# Designing an antibody against a NIPSNAP protein

This site on a NIPSNAP protein from Pseudomonadota mixes aromatic and aliphatic side chains with charged and polar groups. An antibody Fv must cover the greasy surfaces while compensating the polar groups that it takes away from water. All structures and binding effects here are computed predictions, not measurements.

Target sequence: MIVEMRTYTLLPGKLREWLPFFEKERFPIQKKHLGNLVGYYTTDTGELNQIVQLWAYENYADREARRKALWSDPEWTDPSKSTISVMQKQESKILLPTAFSPSHF

Starting antibody: VH: QVQLVQSGAEVKKPGASVKVSCKASGYNFTKGIINWVRQAPRQGLEWMGMIDLGFDVTRYAQKFKDRVTMTRDTSTSTVYMELSSLRSEDTAVYYCARYGLTKGKEYYEYWGQGTLVTVSS VL: DIVMTQTPLSLSVTPGQPASISCRSSESLDFGDDADILYWYLHKPGQPPQLLIYLVDRRLSGVPDRFSGSGSGTDFTLKISRVEAEDVGVYYCMQVNFIGYTFGGGTKVEIK

A model of the two together, with the target as the first chain:
């Protein structure tokens, strides 16, 4: 089991518009393919204008297959639904659950 | 049917400004990204910047950021690219472009016909 | 930022023969979603640029199936299985990232 923490950093002032747009237009497609969402957050302190999302996968092969399926979906690749213009940065960390992590899977 | 129609050719002197228009028809002008691309003689294609009509964001290539402004007029479905402090190397054909999907989920891409801007002393 | 290097600079091809164009990026084109956002254009004299391939290997509707794209990471290829007279022009790869767009230097394709 691996957990991927993905962090999007948006342009200042664009988070308020991004959230409802992404929830309506992109998140259902993302969830359909990636499957096991652990959590989806905005930052309240520290570096602002960030979205933090946690996705659980069985292993690296599972992650690869699910992300390939996501990018093969024309609803995901629709340029009219892209949020790239308000994006400053995307980061990814793979996390390994400890024995005392809650089970969410 | 989606169309992008640009303003006509212009001749300018060094130090002047030019404002090229790109009028859209046949789609929802309140959304999407309009890109501006140019090609100088004997040169490759060069991205200048874009305006995102939905998120109200402009982004400019570093090379042009101090001289370019992109704006829109929603009432006329028109975007504008203004380039100031013109130099002879700004002589080029300037294009606007728009991307999207149809309801049938096929990619489409529409380009304006191009606008020749000549900068000569 | 990202530099896109195309080879060859020009290609002179006998009609009906294959052509292959290479595009190399200075950095991997993984934009955090593990997808390569790379496009191929054809620019013919007197016309606007024409998109042929998006997302590395996806052909636009109406683009002949003799065009194919491939690649990942830093190396990408456009292949034309049988070059026809209408394929003459300058081919460009282009990447998209959060800062903007970057075109390759172009590859001129001519008929022998």
């Amino acid at each position: 089991m691996i957990v991927e923490m993905r962090t999007y950093t948006l342009l200042p002032g664009k988070l308020r518009e991004w959230l409802p747009f992404f929830e309506k237009e992109r998140f259902p497609i993302q969830k359909k393919h990636l499957g096991n969402l652990v959590g989806y957050y905005t930052t309240d302190t520290g570096e602002l204008n960030q979205i933090v999302q946690l996705w659980a996968y069985e292993n690296y092969a599972d992650r690869e297959a699910r992300r390939k399926a996501l990018w093969s979906d024309p609803e995901w690749t629709d340029p009219s639904k892209s949020t790239i213009s308000v994006m400053q940065k995307q980061e990814s960390k793979i996390l390994l659950p400890t024995a005392f992590s809650p089970s969410h899977f | 049917q989606v169309q992008l129609v640009q303003s006509g050719a212009e001749v300018k002197k060094p130090g002047a400004s030019v404002k090229v228009s790109c009028k859209a028809s046949g789609y929802n002008f309140t959304k999407g990204i309009i890109n501006w691309v140019r090609q100088a003689p004997r040169q490759g294609l060069e991205w200048m910047g874009m305006i995102d009509l939905g998120f109200d964001v402009t982004r400019y290539a570093q090379k042009f950021k101090d001289r370019v402004t992109m704006t829109r007029d929603t009432s006329t479905s028109t975007v504008y690219m203004e380039l100031s402090s013109l130099r002879s190397e700004d002589t080029a054909v300037y294009y606007c472009a728009r991307y999207g999907l149809t309801k049938g989920k096929e990619y489409y891409e529409y380009w304006g016909q191009g606008t020749l801007v000549t900068v000569s002393s | 930022d990202i530099v896109m290097t195309q080879t060859p600079l020009s290609l002179s091809v006998t009609p009906g023969q294959p052509a292959s164009i290479s595009c190399r990026s200075s950095e991997s084109l993984d934009f955090g979603d593990d997808a390569d956002i790379l496009y191929w254009y054809l620019h013919k004299p007197g016309q606007p640029p024409q998109l042929l391939i998006y997302l590395v290997d996806r052909r636009l509707s109406g683009v002949p199936d003799r065009f194919s794209g491939s690649g990942s990471g830093t190396d990408f290829t456009l292949k034309i299985s049988r070059v026809e007279a209408e394929d003459v022009g300058v081919y460009y790869c282009m990447q998209v990232n959060f800062i903007g767009y970057t075109f390759g230097g172009g590859t001129k394709v001519e008929i022998k």

HC and LC mark the antibody's heavy and light chains, and residues without either label belong to the target. Numbering is sequential along each chain. Each variant is made from, and compared with, the current lead.

## The HC loops and LC CDR2

What is the impact of HC L101M on binding strength?

Result: Predicted strength is about the same, so the starting design remains the current lead. In CDR3, HC Leu101 rests against Asp78. Methionine also reaches Pro74 and Pro79, while LC Phe98 loses contact with Gln90.

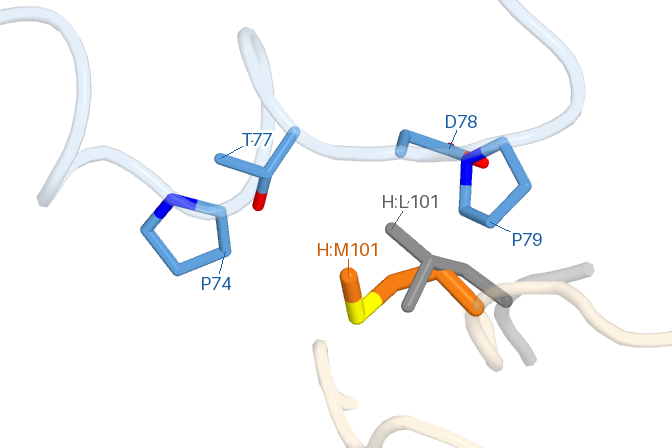
HC L101M beside Pro74, Asp78 and Pro79, with the old side chain gray, the new one orange and target residues blue. These views use one predicted model apiece and draw its polar contacts as dashes; the text follows the consensus of the predictions, so the two can differ.

Does HC G54F weaken or strengthen the grip on the target?

Result: It strengthens the predicted grip and is carried forward. In CDR2, HC Gly54 only grazes Glu17, whereas phenylalanine lies against Phe21, plausibly burying more nonpolar surface. HC Phe55 also gains contact with Trp18, and salt bridges form from HC Lys31 to Glu25 and from LC Asp33 to Arg63.

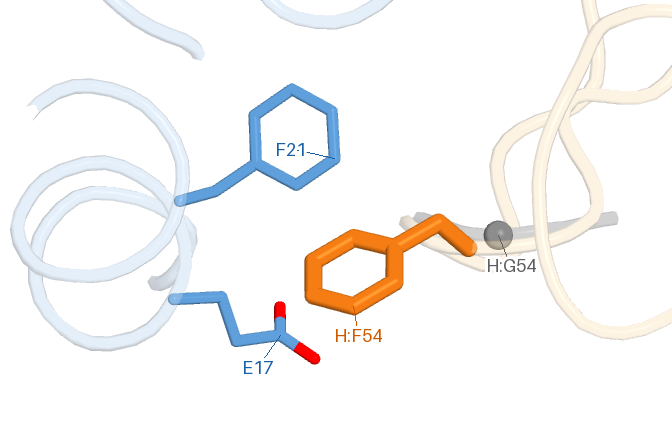
HC G54F with Glu17 and Phe21.

Does LC R58L leave binding intact?

Result: Yes, modelled binding is essentially untouched, and the current lead stays. In CDR2, LC Arg58 hydrogen-bonds to Ser72 and the Trp71 backbone. Leucine makes no lasting contact, suggesting that those bonds add little net benefit.

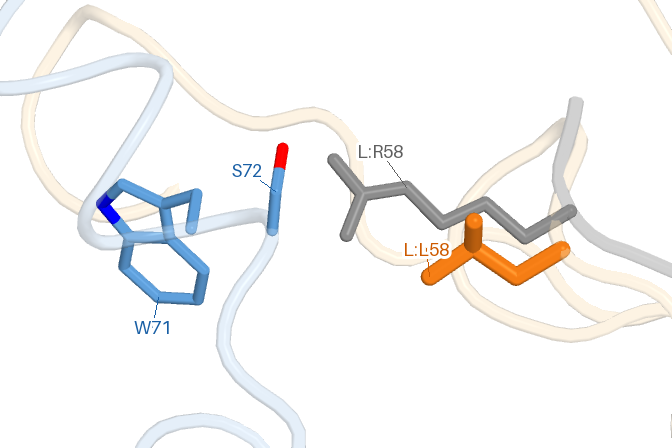
LC R58L with Trp71 and Ser72.

How does HC V57L/R59Y affect binding strength?

Result: Predicted strength falls sharply, and the pair is dropped. In CDR2, HC Leu57 keeps valine's contacts with Leu11, Lys14 and Ser85 and adds Val86. HC Arg59 hydrogen-bonds to the backbones of Ser85 and Met87, but tyrosine keeps only the Ser85 bond. The lost bond or the added bulk may matter, though neither change is tested alone.

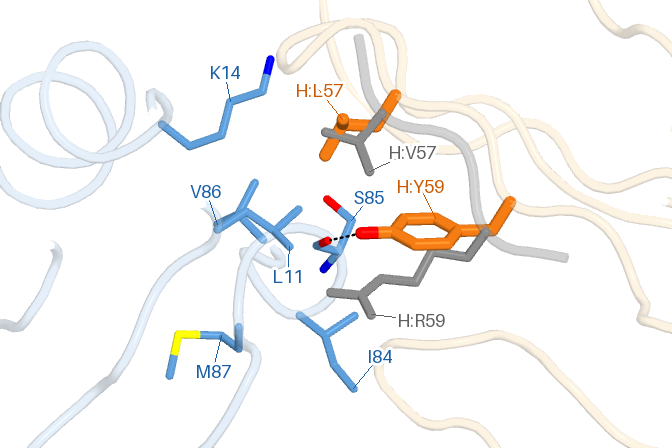
HC V57L/R59Y with Leu11, Lys14, Ser85, Val86 and Met87.

Does HC K105G loosen or tighten the grip?

Result: Neither, the computed grip is much the same, and the change is not kept. In the current lead this CDR3 lysine only brushes Pro74, as does glycine, so its side chain appears dispensable.

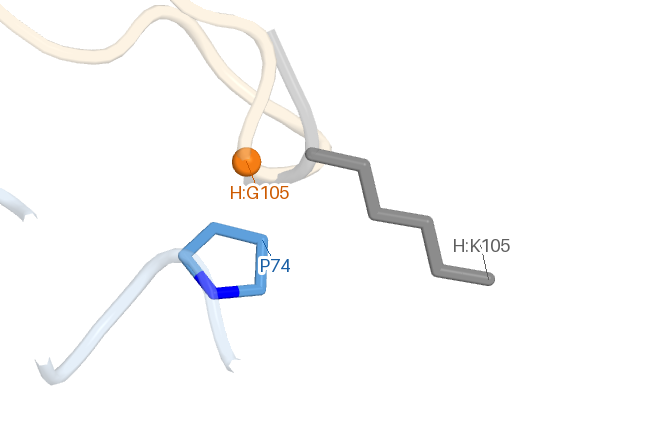
HC K105G with Pro74.

Is binding preserved with HC R59D?

Result: No, predicted binding is impaired, and arginine stays. Aspartate loses the hydrogen bonds to the Ser85 and Met87 backbones. A short acidic side chain cannot donate to backbone carbonyls as arginine does, which probably explains the decline.

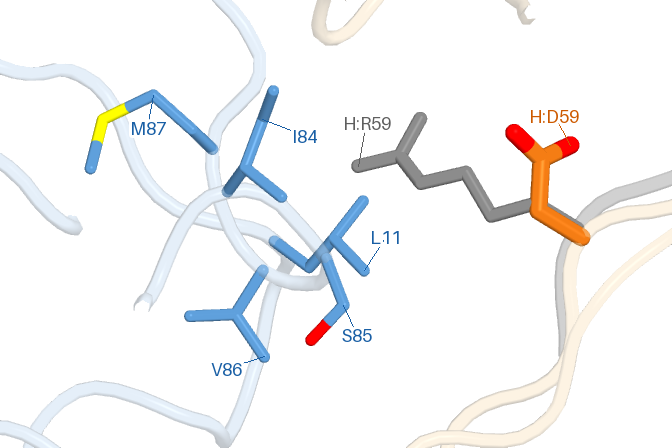
HC R59D with Ser85, Val86 and Met87.

## The CDR1 loops

What does LC I37V do to binding strength?

Result: Predicted strength is unaffected, and the current lead stands. Neither side chain holds a steady contact with the target, so trimming a carbon here appears to cost little.

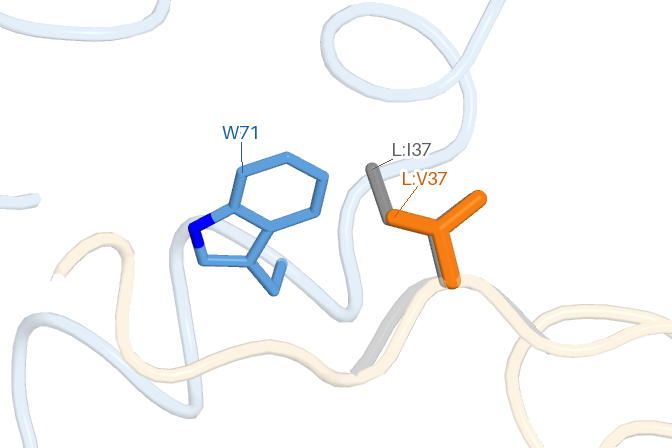
LC I37V with Trp71.

Does HC K31R/LC F31L weaken or strengthen the grip?

Result: It strengthens the modelled grip, and both changes are kept. HC Arg31 retains lysine's salt bridge to Glu25 and adds packing against Glu25 and Ser80, perhaps through its broad guanidinium group. LC Leu31 grazes Gln90, where phenylalanine has no stable contact. Nearby, LC Asp33 trades its Arg63 salt bridge for backbone hydrogen bonds with Arg67 and Trp71. The gain cannot be assigned to either change alone.

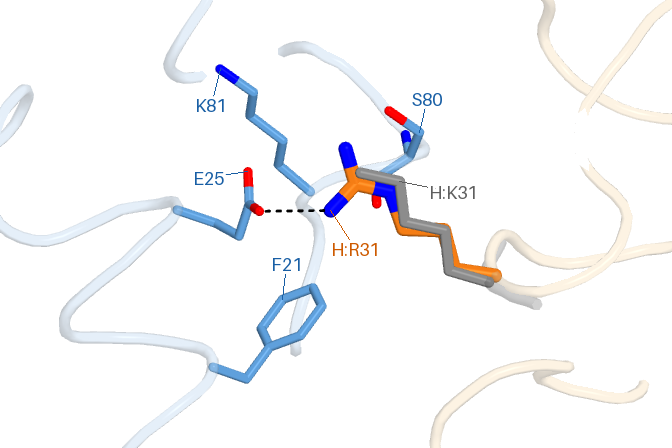
HC K31R with Phe21, Glu25 and Ser80.

Does LC A35I leave binding intact?

Result: Yes, predicted binding hardly moves, and alanine stays. Both residues lie against Trp71, so a methyl group seems sufficient to meet this ring.

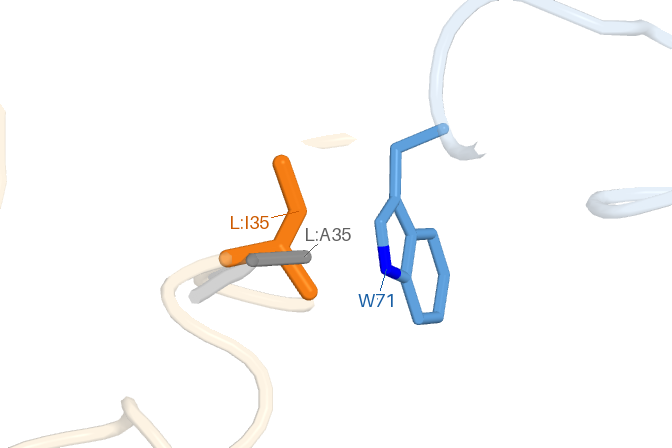
LC A35I with Trp71.

## HC CDR3 and the CDR2 loops

What is the impact of HC G100Y?

Result: Computed binding strength is unaffected, and the change is set aside. This CDR3 glycine skims Asp78 and Pro79, while tyrosine finds no lasting partner for its ring.

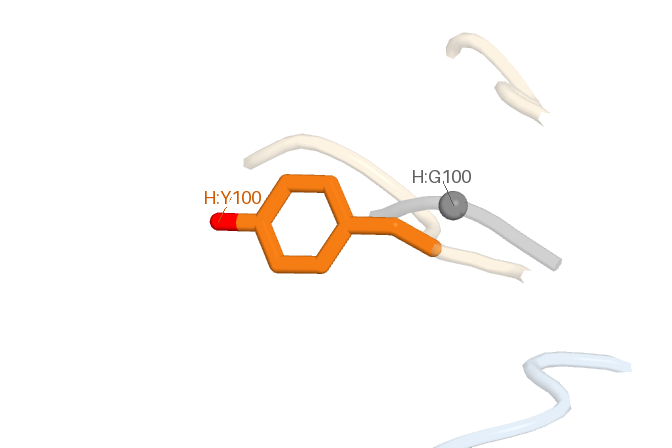
HC G100Y, with no target residue near enough to be drawn.

Does HC F55D loosen or tighten the grip?

Result: It greatly loosens the predicted grip and is discarded. In CDR2, HC Phe55 nestles among Glu17, Trp18, Phe21, Thr83 and Val86. Aspartate gains a salt bridge to Lys14 and a hydrogen bond to Trp18, but gives up Phe21, Thr83 and Val86 and brings a negative charge close to Glu17. The new polar bonds apparently cannot repay the lost packing and the repulsion.

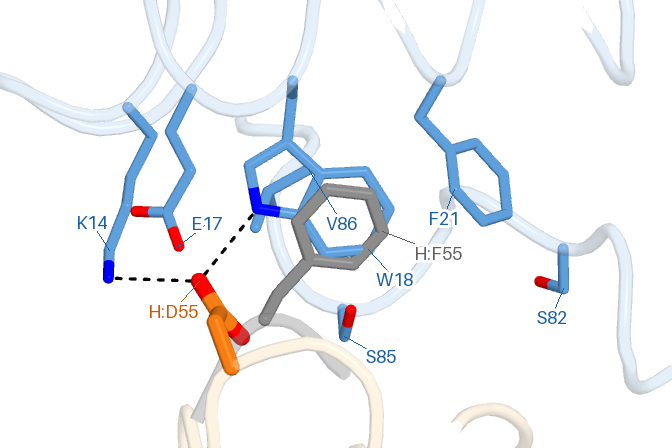
HC F55D with Lys14, Glu17, Trp18, Phe21 and Val86.

Is binding preserved with HC T102R?

Result: Yes, modelled binding is essentially unchanged, and threonine stays. Neither residue engages the target steadily from this CDR3 position, so the added charge forms no salt bridge across the interface.

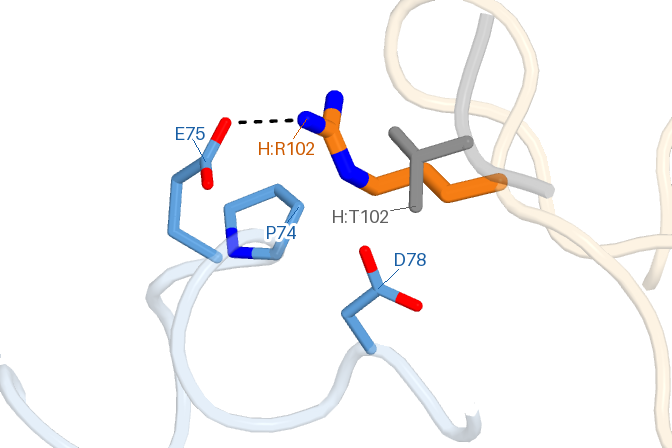
HC T102R with Pro74, Glu75 and Asp78.

How does HC R59K/LC R58Y affect binding strength?

Result: Predicted strength is about the same, and neither change is kept. HC Lys59 holds the Ser85 backbone bond and packs against that residue, but loses Met87. LC Tyr58 exchanges the Trp71 backbone bond for bonding and packing with Ser72. The Met87 bond therefore seems expendable here, and its loss alone is unlikely to explain HC V57L/R59Y.

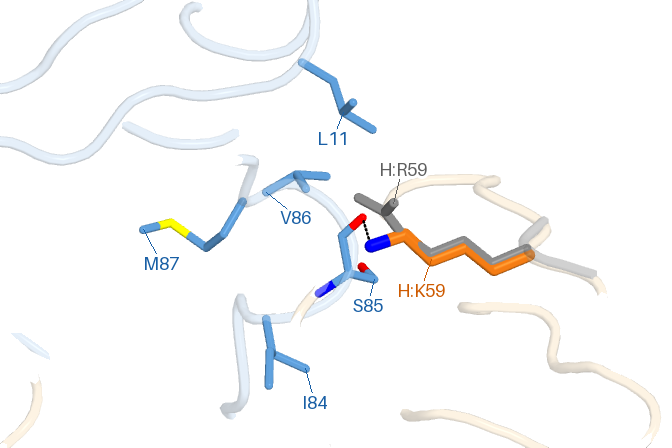
HC R59K with Ser85, Val86 and Met87.

## Around target Ile84

Does LC V96I weaken or strengthen the grip?

Result: Neither, the computed grip is essentially unchanged, and valine stays. Even with an extra carbon, this CDR3 side chain makes only glancing contact with Ile84.

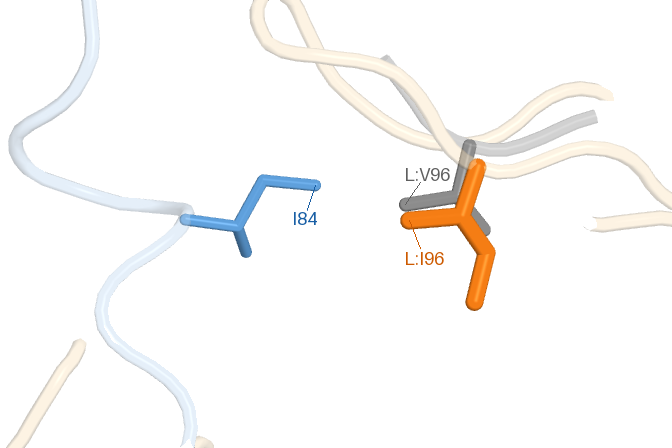
LC V96I with Ile84.

Does LC N97S leave binding intact?

Result: Yes, predicted binding is much the same, and the current lead stands. Asparagine and serine both merely brush Ile84. Neighboring LC Phe98 loses contact with Ile84 and Gln90, while LC Ile37 gains contact with Trp71.

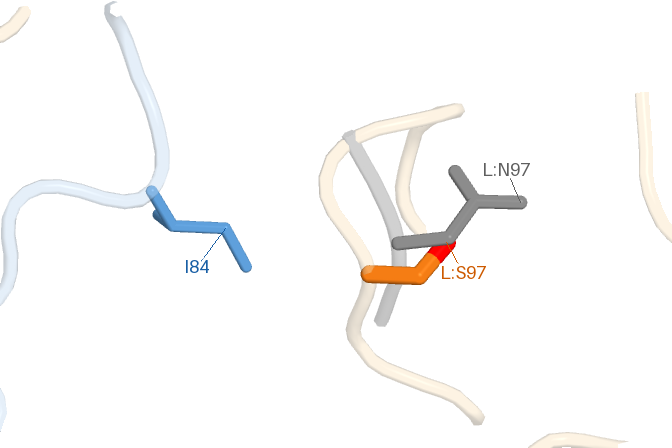
LC N97S with Ile84.

What does HC I33T do to binding strength?

Result: Modelled strength is unaffected, and the change is not kept. This CDR1 isoleucine lightly touches Ile84 and Ser85. Threonine gives up those contacts, which seem too marginal to matter.

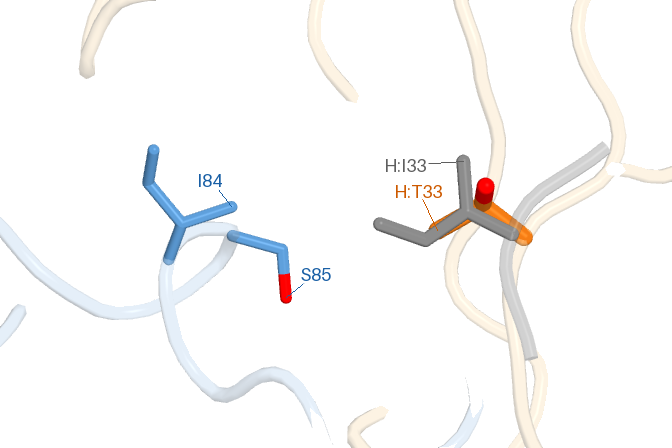
HC I33T with Ile84 and Ser85.

## From target Trp71 to Pro79

Does HC Y99K loosen or tighten the grip?

Result: It tightens the predicted grip and joins the current lead. Tyrosine and lysine both rest against Pro79, lysine presumably through its methylene chain. HC Leu101 now reaches Pro79 too, while LC Asp33 loses a hydrogen bond to Gln90. A positive charge may suit nearby Asp78, but no salt bridge appears, and the contacts do not clearly explain the gain.

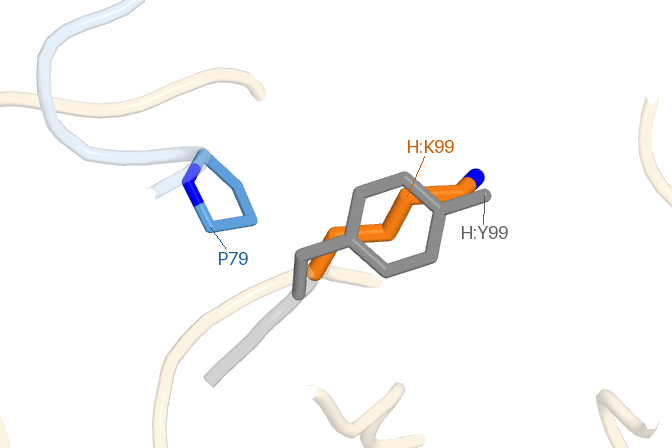
HC Y99K with Pro79.

Is binding preserved with HC L101I/LC R58W?

Result: Yes, computed binding is essentially untouched, and the pair is not adopted. HC Ile101 keeps Asp78 but swaps Pro79 for Pro74. LC Trp58 lies against Ser72 and loses arginine's bond to the Trp71 backbone. Both positions again look tolerant.

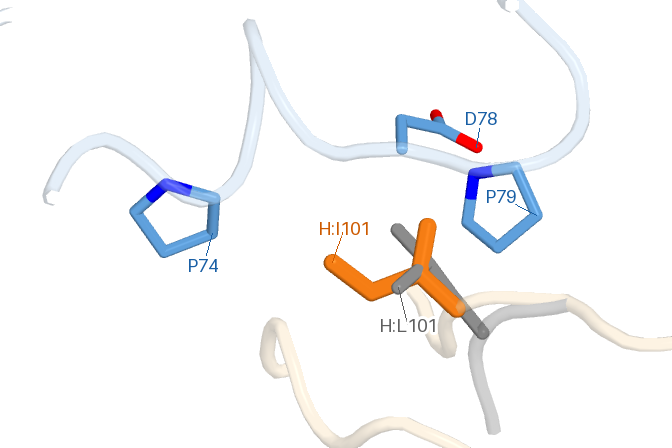
HC L101I with Pro74, Asp78 and Pro79.

## The whole interface

The best design carries HC K31R/G54F/Y99K and LC F31L. It is predicted to bind far better than the start, and its interface is modelled with confidence.

Final antibody: VH: QVQLVQSGAEVKKPGASVKVSCKASGYNFTRGIINWVRQAPRQGLEWMGMIDLFFDVTRYAQKFKDRVTMTRDTSTSTVYMELSSLRSEDTAVYYCARKGLTKGKEYYEYWGQGTLVTVSS VL: DIVMTQTPLSLSVTPGQPASISCRSSESLDLGDDADILYWYLHKPGQPPQLLIYLVDRRLSGVPDRFSGSGSGTDFTLKISRVEAEDVGVYYCMQVNFIGYTFGGGTKVEIK

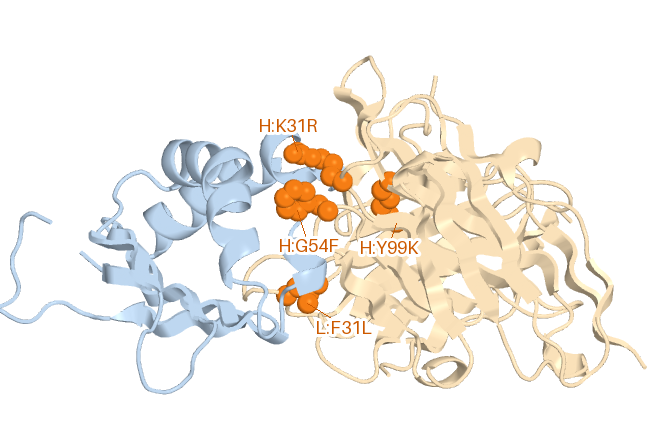
The final complex, with the target pale blue, the antibody pale orange and the side chains that differ from the start as orange spheres.

The predictions favor an interface anchored by HC CDR2. They call for aromatic rings at HC 54 and HC 55, covering Phe21 and the adjoining Trp18 and Val86 surface, and a long, positive hydrogen-bond donor at HC 59 facing the Ser85 backbone. They also favor lysine at HC 99 against Pro79, and arginine at HC 31 beside Glu25 in combination with leucine at LC 31.

In the final model, LC Asp34 pairs with Arg63 and Arg67, and LC Phe98 covers Ile84 and Met87 through Gln90, although no variant tests either position.

The predictions argue against aspartate at HC 55 or HC 59, and against the HC V57L/R59Y pair. LC 58 and HC 101 accept several side chains, and adding bulk or charge that finds no partner brings no expected gain.